Mutations in a minibinder against a Pasteurellaceae IPExxxVDY family protein

Target sequence, possibly a single domain of the protein: MKKFVGDINIFLNALGEKQGSNLILKAISIVATDFEVEYFECDNIQHTYFHFFKRGVDFVFSKNNDSEFLESIFFYVNKYNNEYYEYPFLEQLFLELDNKFTQNDLIVKFGKPEAYSDNWIRYSINNKYVHFEFNELKELSQITLFIK

Starting binder sequence, 93 residues: MKEKEIVMTSEELLELFEMLINSDREDLRNAFDKAIDNFLKRGSFDPRAFREALEEYYEKSGQDSEKSEEEIEEFISIFRHVFIHIKLRRMRQ

Predicted structure:
């Protein structure tokens, strides 16, 4: 697998960091200056969400005891997601793809994925995943970064 | 900065789903089924039809409009959370 180039590395470095860290603040500054915060607890399992509805991004934090750590980042690029606008900086996210995001484009550029299916491919980097999802027209619909 | 907080149990979440599935309101059941179907096909929660059905449900209830809007927003937030969690679980498999 070849190394990723672009904003993707800033977001990957933010994964696993404590809420409020400089790495997370740097990632937020790429996306937008405003976002909505949602706290959700089910059966004493707590998550905090930063919803960037107008930029097509979610940050999802998991809480252990008194600390929150960034577990995943969602980038929505599907025009049919009516709750979120599309992420507008996709070209900067993966610089060497030159806006070419088919499954074949990704495999040609980055090599064999760690896992794949008809509508998604996943790459592994250390303890993190980069997951690319495609719609029924084989167009990129979502990118998700998450801790294994 | 807007902030929301929702605290519930798995049992309360299940009761909510059962209420929607078993509602006497065909339009509410259909909106919920459409949201599930859209999630299964496109991997995203689209609240628009569901919100419209909830708005009509609460309008017929006679409940105060401000309280009804708060409850609708809570439903939307709960389902957004559920769908995000399900998606994360599936992506890890």
């Amino acid at each position: 697998m070849k190394k990723f180039v672009g904003d993707i590395n800033i977001f990957l470095n933010a994964l696993g960091e404590k809420q409020g860290s400089n790495l997370i603040l740097k990632a937020i500054s790429i996306v937008a200056t405003d976002f909505e915060v949602e706290y959700f607890e089910c059966d004493n399992i707590q998550h905090t969400y930063f919803h960037f509805f107008k930029r097509g991004v979610d940050f999802v934090f998991s809480k252990n005891n008194d600390s929150e750590f960034l577990e995943s980042i969602f980038f929505y690029v599907n025009k049919y997601n009516n709750e979120y606008y599309e992420y507008p900086f996709l070209e900067q996210l993966f610089l060497e793809l030159d806006n070419k995001f088919t499954q074949n484009d990704l495999i040609v550029k980055f090599g064999k994925p760690e896992a794949y299916s008809d509508n998604w491919i996943r790459y592994s980097i250390n303890n993190k995943y980069v997951h690319f999802e495609f719609n029924e027209l084989k167009e990129l619909s979502q990118i998700t970064l998450f801790i294994k | 900065m807007k902030e929301k907080e929702i605290v519930m149990t798995s049992e309360e979440l299940l009761e909510l789903f059962e209420m929607l599935i078993n509602s006497d309101r065909e339009d509410l059941r259909n909106a919920f089924d459409k949201a599930i179907d859209n999630f299964l096909k496109r991997g995203s929660f689209d609240p628009r039809a569901f919100r419209e059905a909830l708005e009509e449900y609460y309008e017929k209830s006679g409940q105060d409009s401000e309280k009804s809007e708060e409850e609708i927003e809570e439903f939307i937030s709960i389902f957004r959370h559920v769908f995000i969690h399900i998606k994360l679980r599936r992506m890890r498999q």

The site consists mostly of β-strands. The binder's N-terminal strand pairs with target Val37 to Asp43, and its fourth helix lies across target Phe40, Tyr49, Phe74 and Phe146, with acidic Glu38, Glu71 and Glu133 nearby. The middle of the binder meets the target loop from Tyr80 to Glu83.

All structures and effects on binding described here are computed, not measured. Each trial mutates the parent, the best design so far, and is compared with it.

Trial 1. E5T replaces a binder strand glutamate that rests against target Tyr39. The mutation is expected to enhance affinity and is carried forward. Threonine keeps the same contact, so the gain may come from its preference for β-strands.

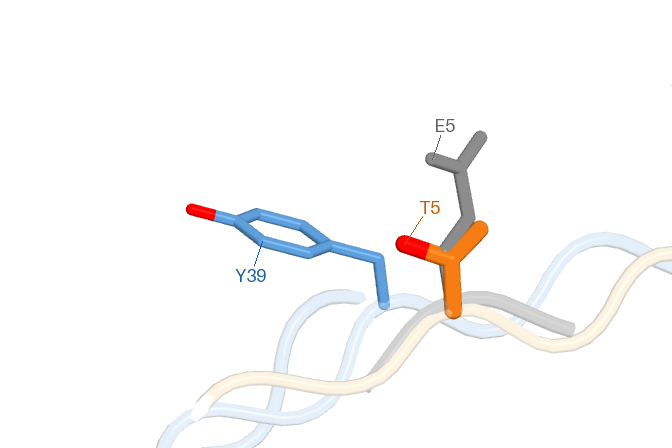
Binder mutation E5T beside target Tyr39, with the old side chain gray, the new one orange and the target residue blue. Each close-up shows one of several predicted models, with close polar atoms joined by dashes; the description keeps to bonds found in a majority of the models.

Trial 2. S10G, F45Y and H85Y alter binder Ser10, hydrogen-bonded to target Asp43; Phe45, which grazes target Asn81 and Glu83; and His85, which touches target His47 and bonds to Tyr49. Affinity is expected to fall, and the parent stays. Gly10 keeps only the backbone bond, Tyr45 remains peripheral and Tyr85 loses most of the histidine's contacts. The losses at either 10 or 85 could be responsible.

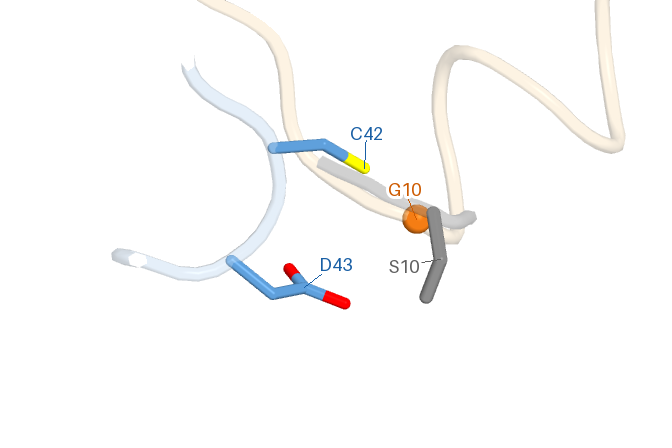
S10G with target Cys42 and Asp43.

Trial 3. I6W enlarges a binder residue that contacts target Phe40 and pairs with the backbone of Tyr39 and Glu41. It is expected to reduce affinity and is dropped. Tryptophan keeps these contacts and bonds to target Glu38, but binder Ile78 loses contact with Phe40, suggesting crowding.

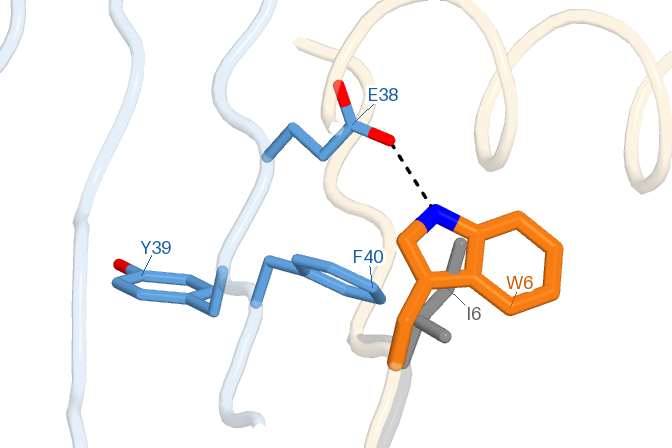
I6W with target Glu38, Tyr39 and Phe40.

Trial 4. K2N, R42Q and P47G replace side chains lying against target Glu36, Tyr80 and Glu83, respectively. Lower affinity is expected, so none is kept. All three contacts disappear, although backbone pairing with target Val37 survives. Lost packing probably contributes, but the cost cannot be apportioned.

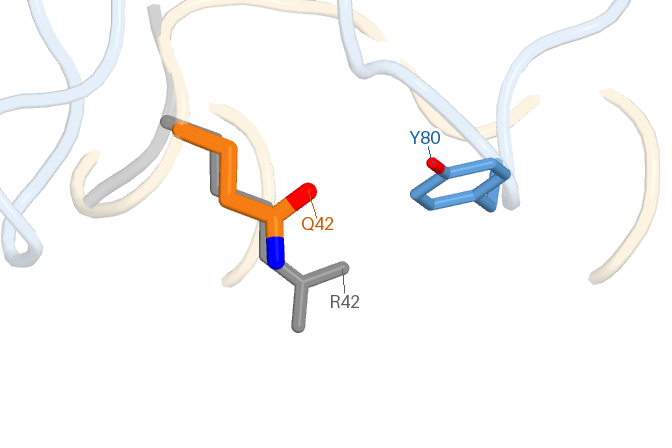
R42Q with target Tyr80.

Trial 5. R92W replaces an arginine that forms a salt bridge with target Glu71, touches Phe146 and bonds to the Ile147 backbone. The mutation is expected to reduce affinity and is discarded. Tryptophan lies against target Glu71, Phe146 and Lys148, which apparently does not repay the lost salt bridge and Ile147 bond.

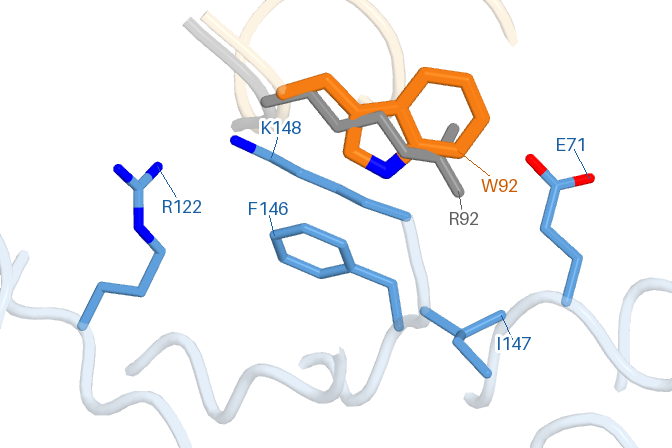
R92W with target Glu71, Phe146, Ile147 and Lys148.

Trial 6. R42L and M91G alter binder Arg42, against target Tyr80, and Met91, against target His131, Thr144 and Phe146. The pair is expected to reduce affinity, leaving the parent unchanged. Leu42 still meets Tyr80, whereas Gly91 retains only a backbone bond to target Arg122. The vacated patch is a plausible cause, though not an isolated one.

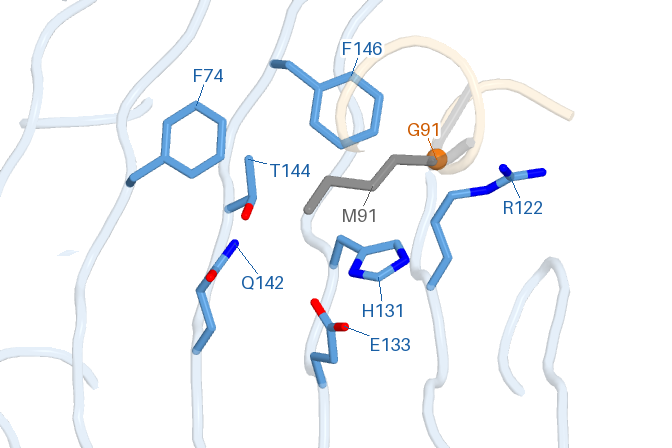
M91G with target Arg122, His131, Thr144 and Phe146.

Trial 7. R92T shortens the binder side chain that engages target Glu71, Phe146 and Ile147. Expected affinity declines, and arginine is retained. Threonine touches Phe146 and bonds through its backbone to target Lys148. Like tryptophan, it loses the salt bridge and Ile147 bond, suggesting that these polar contacts matter.

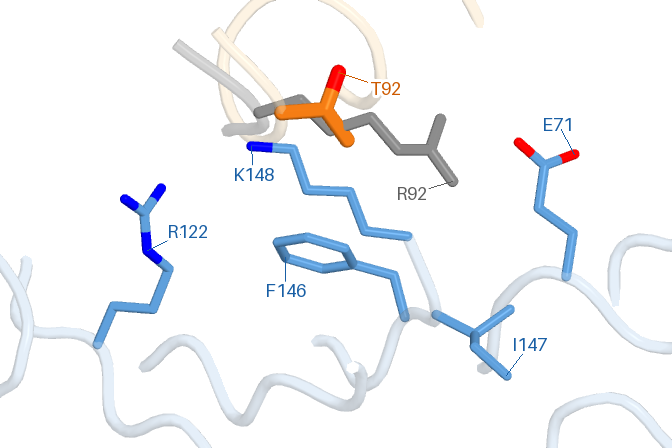
R92T with target Glu71, Phe146, Ile147 and Lys148.

Trial 8. I6L, R48Q and I78A replace the binder isoleucines against target Phe40 and an arginine that skims target Tyr80 and Asn82. The combination is expected to reduce affinity and is not kept. Leu6 preserves its contacts and Gln48 stays marginal, while Ala78 scarcely reaches Phe40. Poorer coverage of that ring may explain the result.

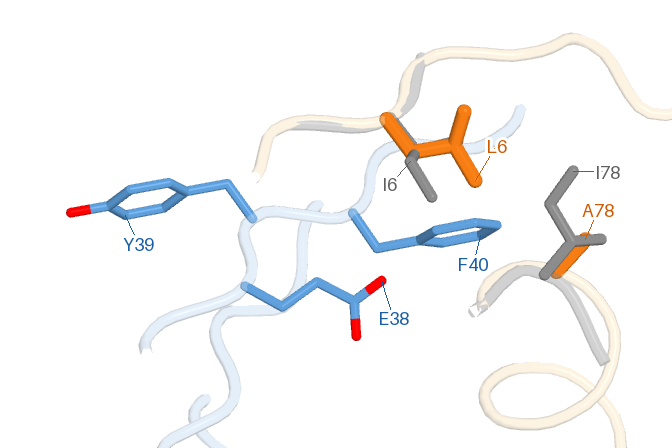
I6L and I78A with target Glu38, Tyr39 and Phe40.

Trial 9. K87S and M91T alter binder Lys87, salt-bridged to target Glu133 and bonded to Gln142, and Met91, against target His131, Thr144 and Phe146. A large reduction in affinity is expected, and both are dropped. Ser87 loses the bridge, although binder Arg90 takes it up, and Thr91 keeps the methionine's partners. Binder Ile78 and His85 also lose contacts, so the helix may sit less snugly.

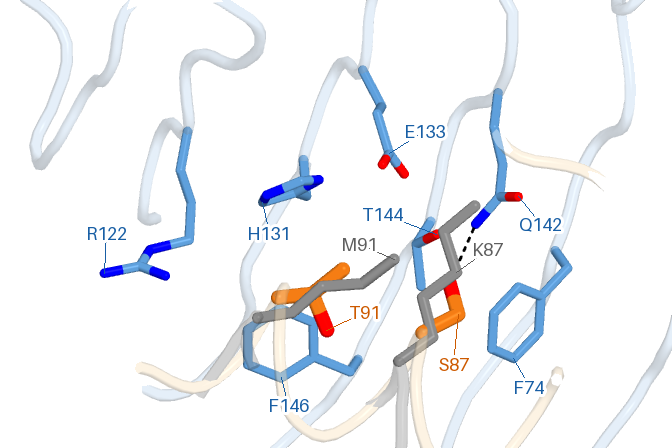
K87S and M91T with target His131, Glu133, Gln142, Thr144 and Phe146.

Trial 10. I78L and R80K alter binder Ile78, against target Phe40, and Arg80, which touches target Phe53 and forms salt bridges with Glu38 and Glu83. They are expected to reduce affinity greatly and are discarded. The binder can no longer be placed reliably, so contacts cannot explain the loss. Possibly lysine cannot span the glutamates as arginine's broad guanidinium group does.

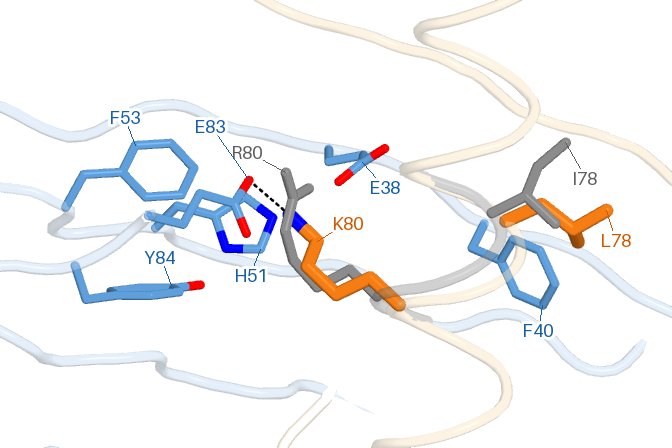
I78L and R80K with target Glu38, Phe40, Phe53 and Glu83.

Trial 11. H81M, H85L and M91L lie along the binder's fourth helix. His81 touches target Phe40, His85 touches target His47, and both bond to Tyr49, while Met91 meets target His131, Thr144 and Phe146. Together the mutations are expected to enhance affinity, and all enter the parent. Met81 and Leu85 both contact target Phe40 and Tyr49, binder Val82 replaces Ile78 against Phe40, and Leu91 keeps the methionine's partners. Nonpolar side chains probably suit this aromatic surface better than histidines, though no single mutation can be credited.

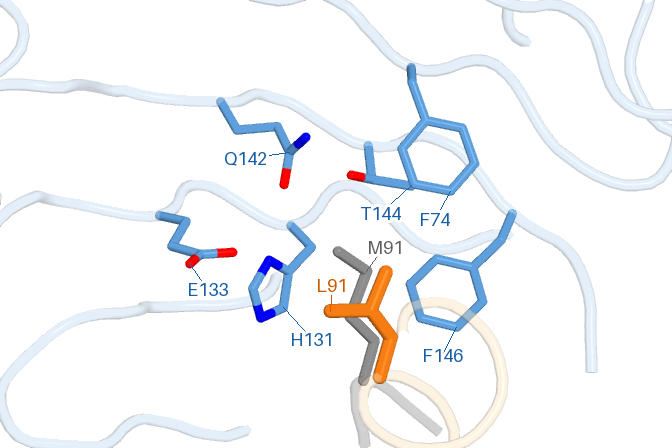
M91L with target Phe74, His131, Thr144 and Phe146.

Trial 12. V7I and D33L alter binder Val7, against target Glu41, and Asp33, a second-helix residue without lasting target contact. Higher affinity is expected, and both are carried forward. Ile7 still meets Glu41, Leu33 remains off the interface, and binder Asp46 gains a bond to the target Asn82 backbone. These small changes do not clearly explain the gain.

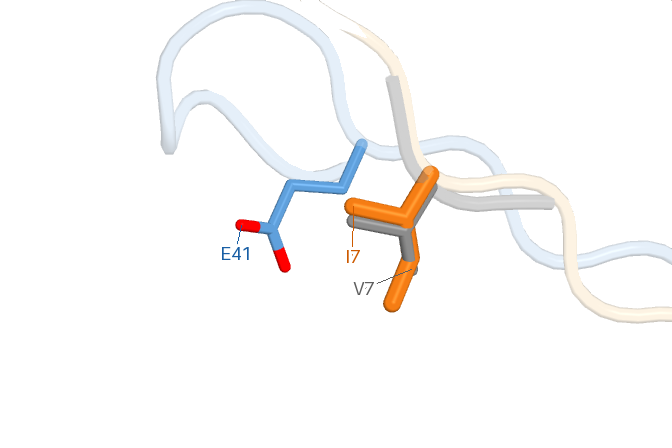
V7I with target Glu41.

Trial 13. K41S, S44M and P47K alter binder Lys41, loosely near target Asn135 and Glu136; Ser44, which brushes target Tyr80 and Asn81; and Pro47, against target Glu83. The set is expected to reduce affinity and is dropped. Ser41 makes no lasting contact, Met44 reaches target Tyr76 and Asn81, and Lys47 forms a salt bridge with Glu83. However, binder Asn38, Arg42 and Phe45 lose polar contacts, perhaps because the local backbone shifts.

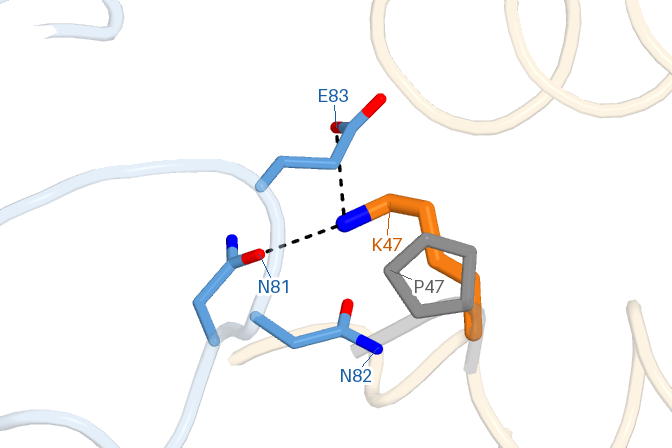
P47K with target Asn81, Asn82 and Glu83.

Trial 14. M8E and R92Q alter binder Met8, which touches target Phe40 and pairs with Glu41 and Asp43, and Arg92, salt-bridged to target Glu71. Affinity is expected to fall sharply, so the parent stands. Glu8 disengages, and pairing with target Tyr39 is lost. Gln92 hydrogen-bonds to Glu71 while binder Arg89 takes over the bridge. A charge beside Phe40 may unsettle the strand.

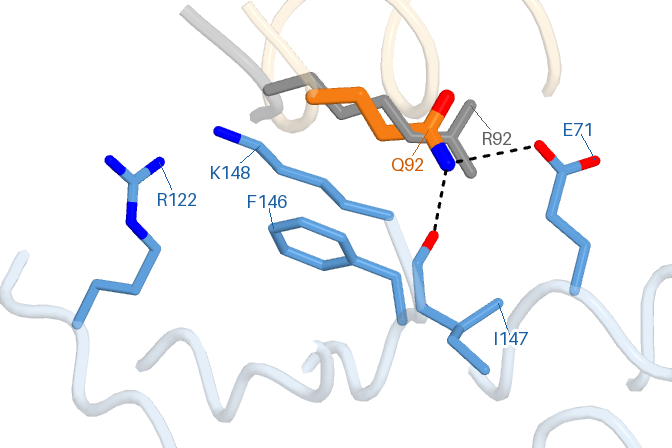
R92Q with target Glu71, Phe146, Ile147 and Lys148.

Trial 15. E3G removes a binder strand side chain that lies against target Tyr39. Affinity is expected to be essentially unchanged, and the parent is retained. Gly3 makes only glancing contact and binder Lys2 loses its pairing with target Val37, suggesting that this end of the strand contributes little.

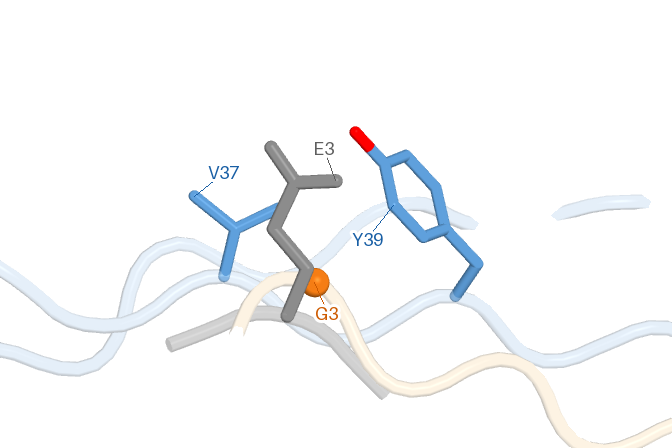
E3G with target Val37 and Tyr39.

Trial 16. M1A, R42E and S77H alter binder Met1, against target Val37; Arg42, against target Tyr80 and salt-bridged to Glu136; and Ser77, bonded to target Glu38. They are expected to reduce affinity and are not kept. Ala1 loses its contact, His77 keeps the bond, and Glu42 sits close to the like-charged Glu136. Repulsion there probably contributes.

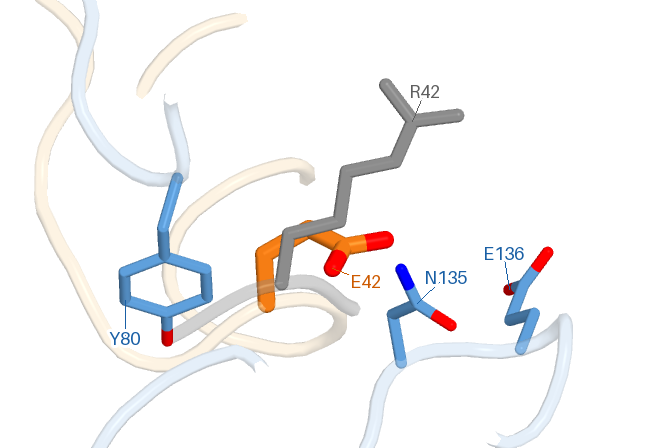
R42E with target Tyr80, Asn135 and Glu136.

Trial 17. R51L, S77T and L88E alter binder Arg51, which grazes target Glu83; Ser77, bonded to target Glu38; and Leu88, against target Glu71, Ser72, Phe74 and Phe146. Much lower affinity is expected, and the set is discarded. Leu51 makes no lasting contact, Thr77 loses the bond, and binder Lys87 loses its bridge to target Glu133. Glu88 bonds to Ser72 but places a negative charge beside Glu71 and Phe74, a likely source of the penalty.

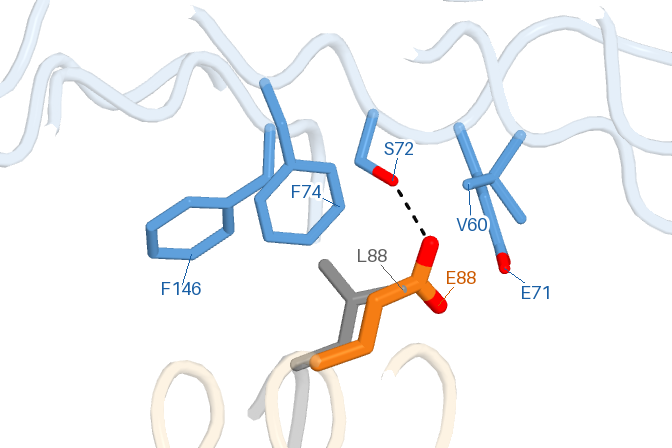
L88E with target Val60, Glu71, Ser72, Phe74 and Phe146.

The best design carries E5T, V7I, D33L, H81M, H85L and M91L. Its interface is modelled with confidence, and its predicted affinity is far higher than that of the starting binder.

Final binder sequence: MKEKTIIMTSEELLELFEMLINSDREDLRNAFLKAIDNFLKRGSFDPRAFREALEEYYEKSGQDSEKSEEEIEEFISIFRMVFILIKLRRLRQ

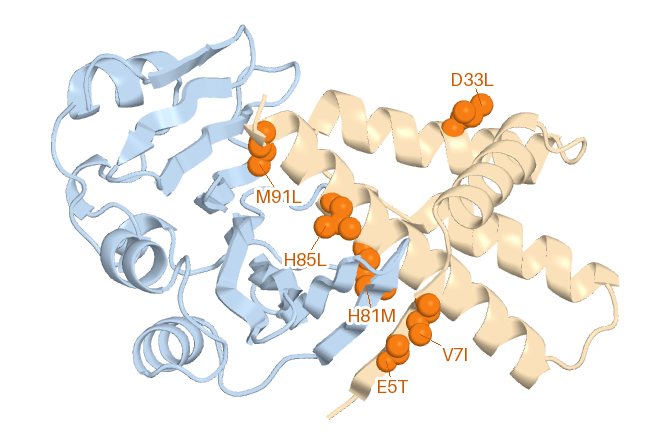
The final complex, with the target pale blue, the binder pale orange and side chains that differ from the start as orange spheres.

The predictions favor a binder strand paired with target Val37 to Asp43, with β-branched residues at binder positions 5 to 7 and with Ile6 and Met8 against target Phe40. Along the fourth helix, they favor nonpolar side chains at 81, 84, 85, 88 and 91, covering target Phe40, Tyr49, Phe74 and Phe146. Around this core, they favor basic binder residues facing target glutamates: Arg80 with Glu38 and Glu83, Lys87 with Glu133, Arg92 with Glu71, and Arg42 with Glu136.

The predictions disfavor acidic residues at binder positions 8, 42 and 88, tryptophan at 6, small side chains at 78 and 91, and uncharged replacements for Arg92. The preferences at 5, 6 and 92 rest on single mutations; the others are inferred from combined mutations and modelled contacts.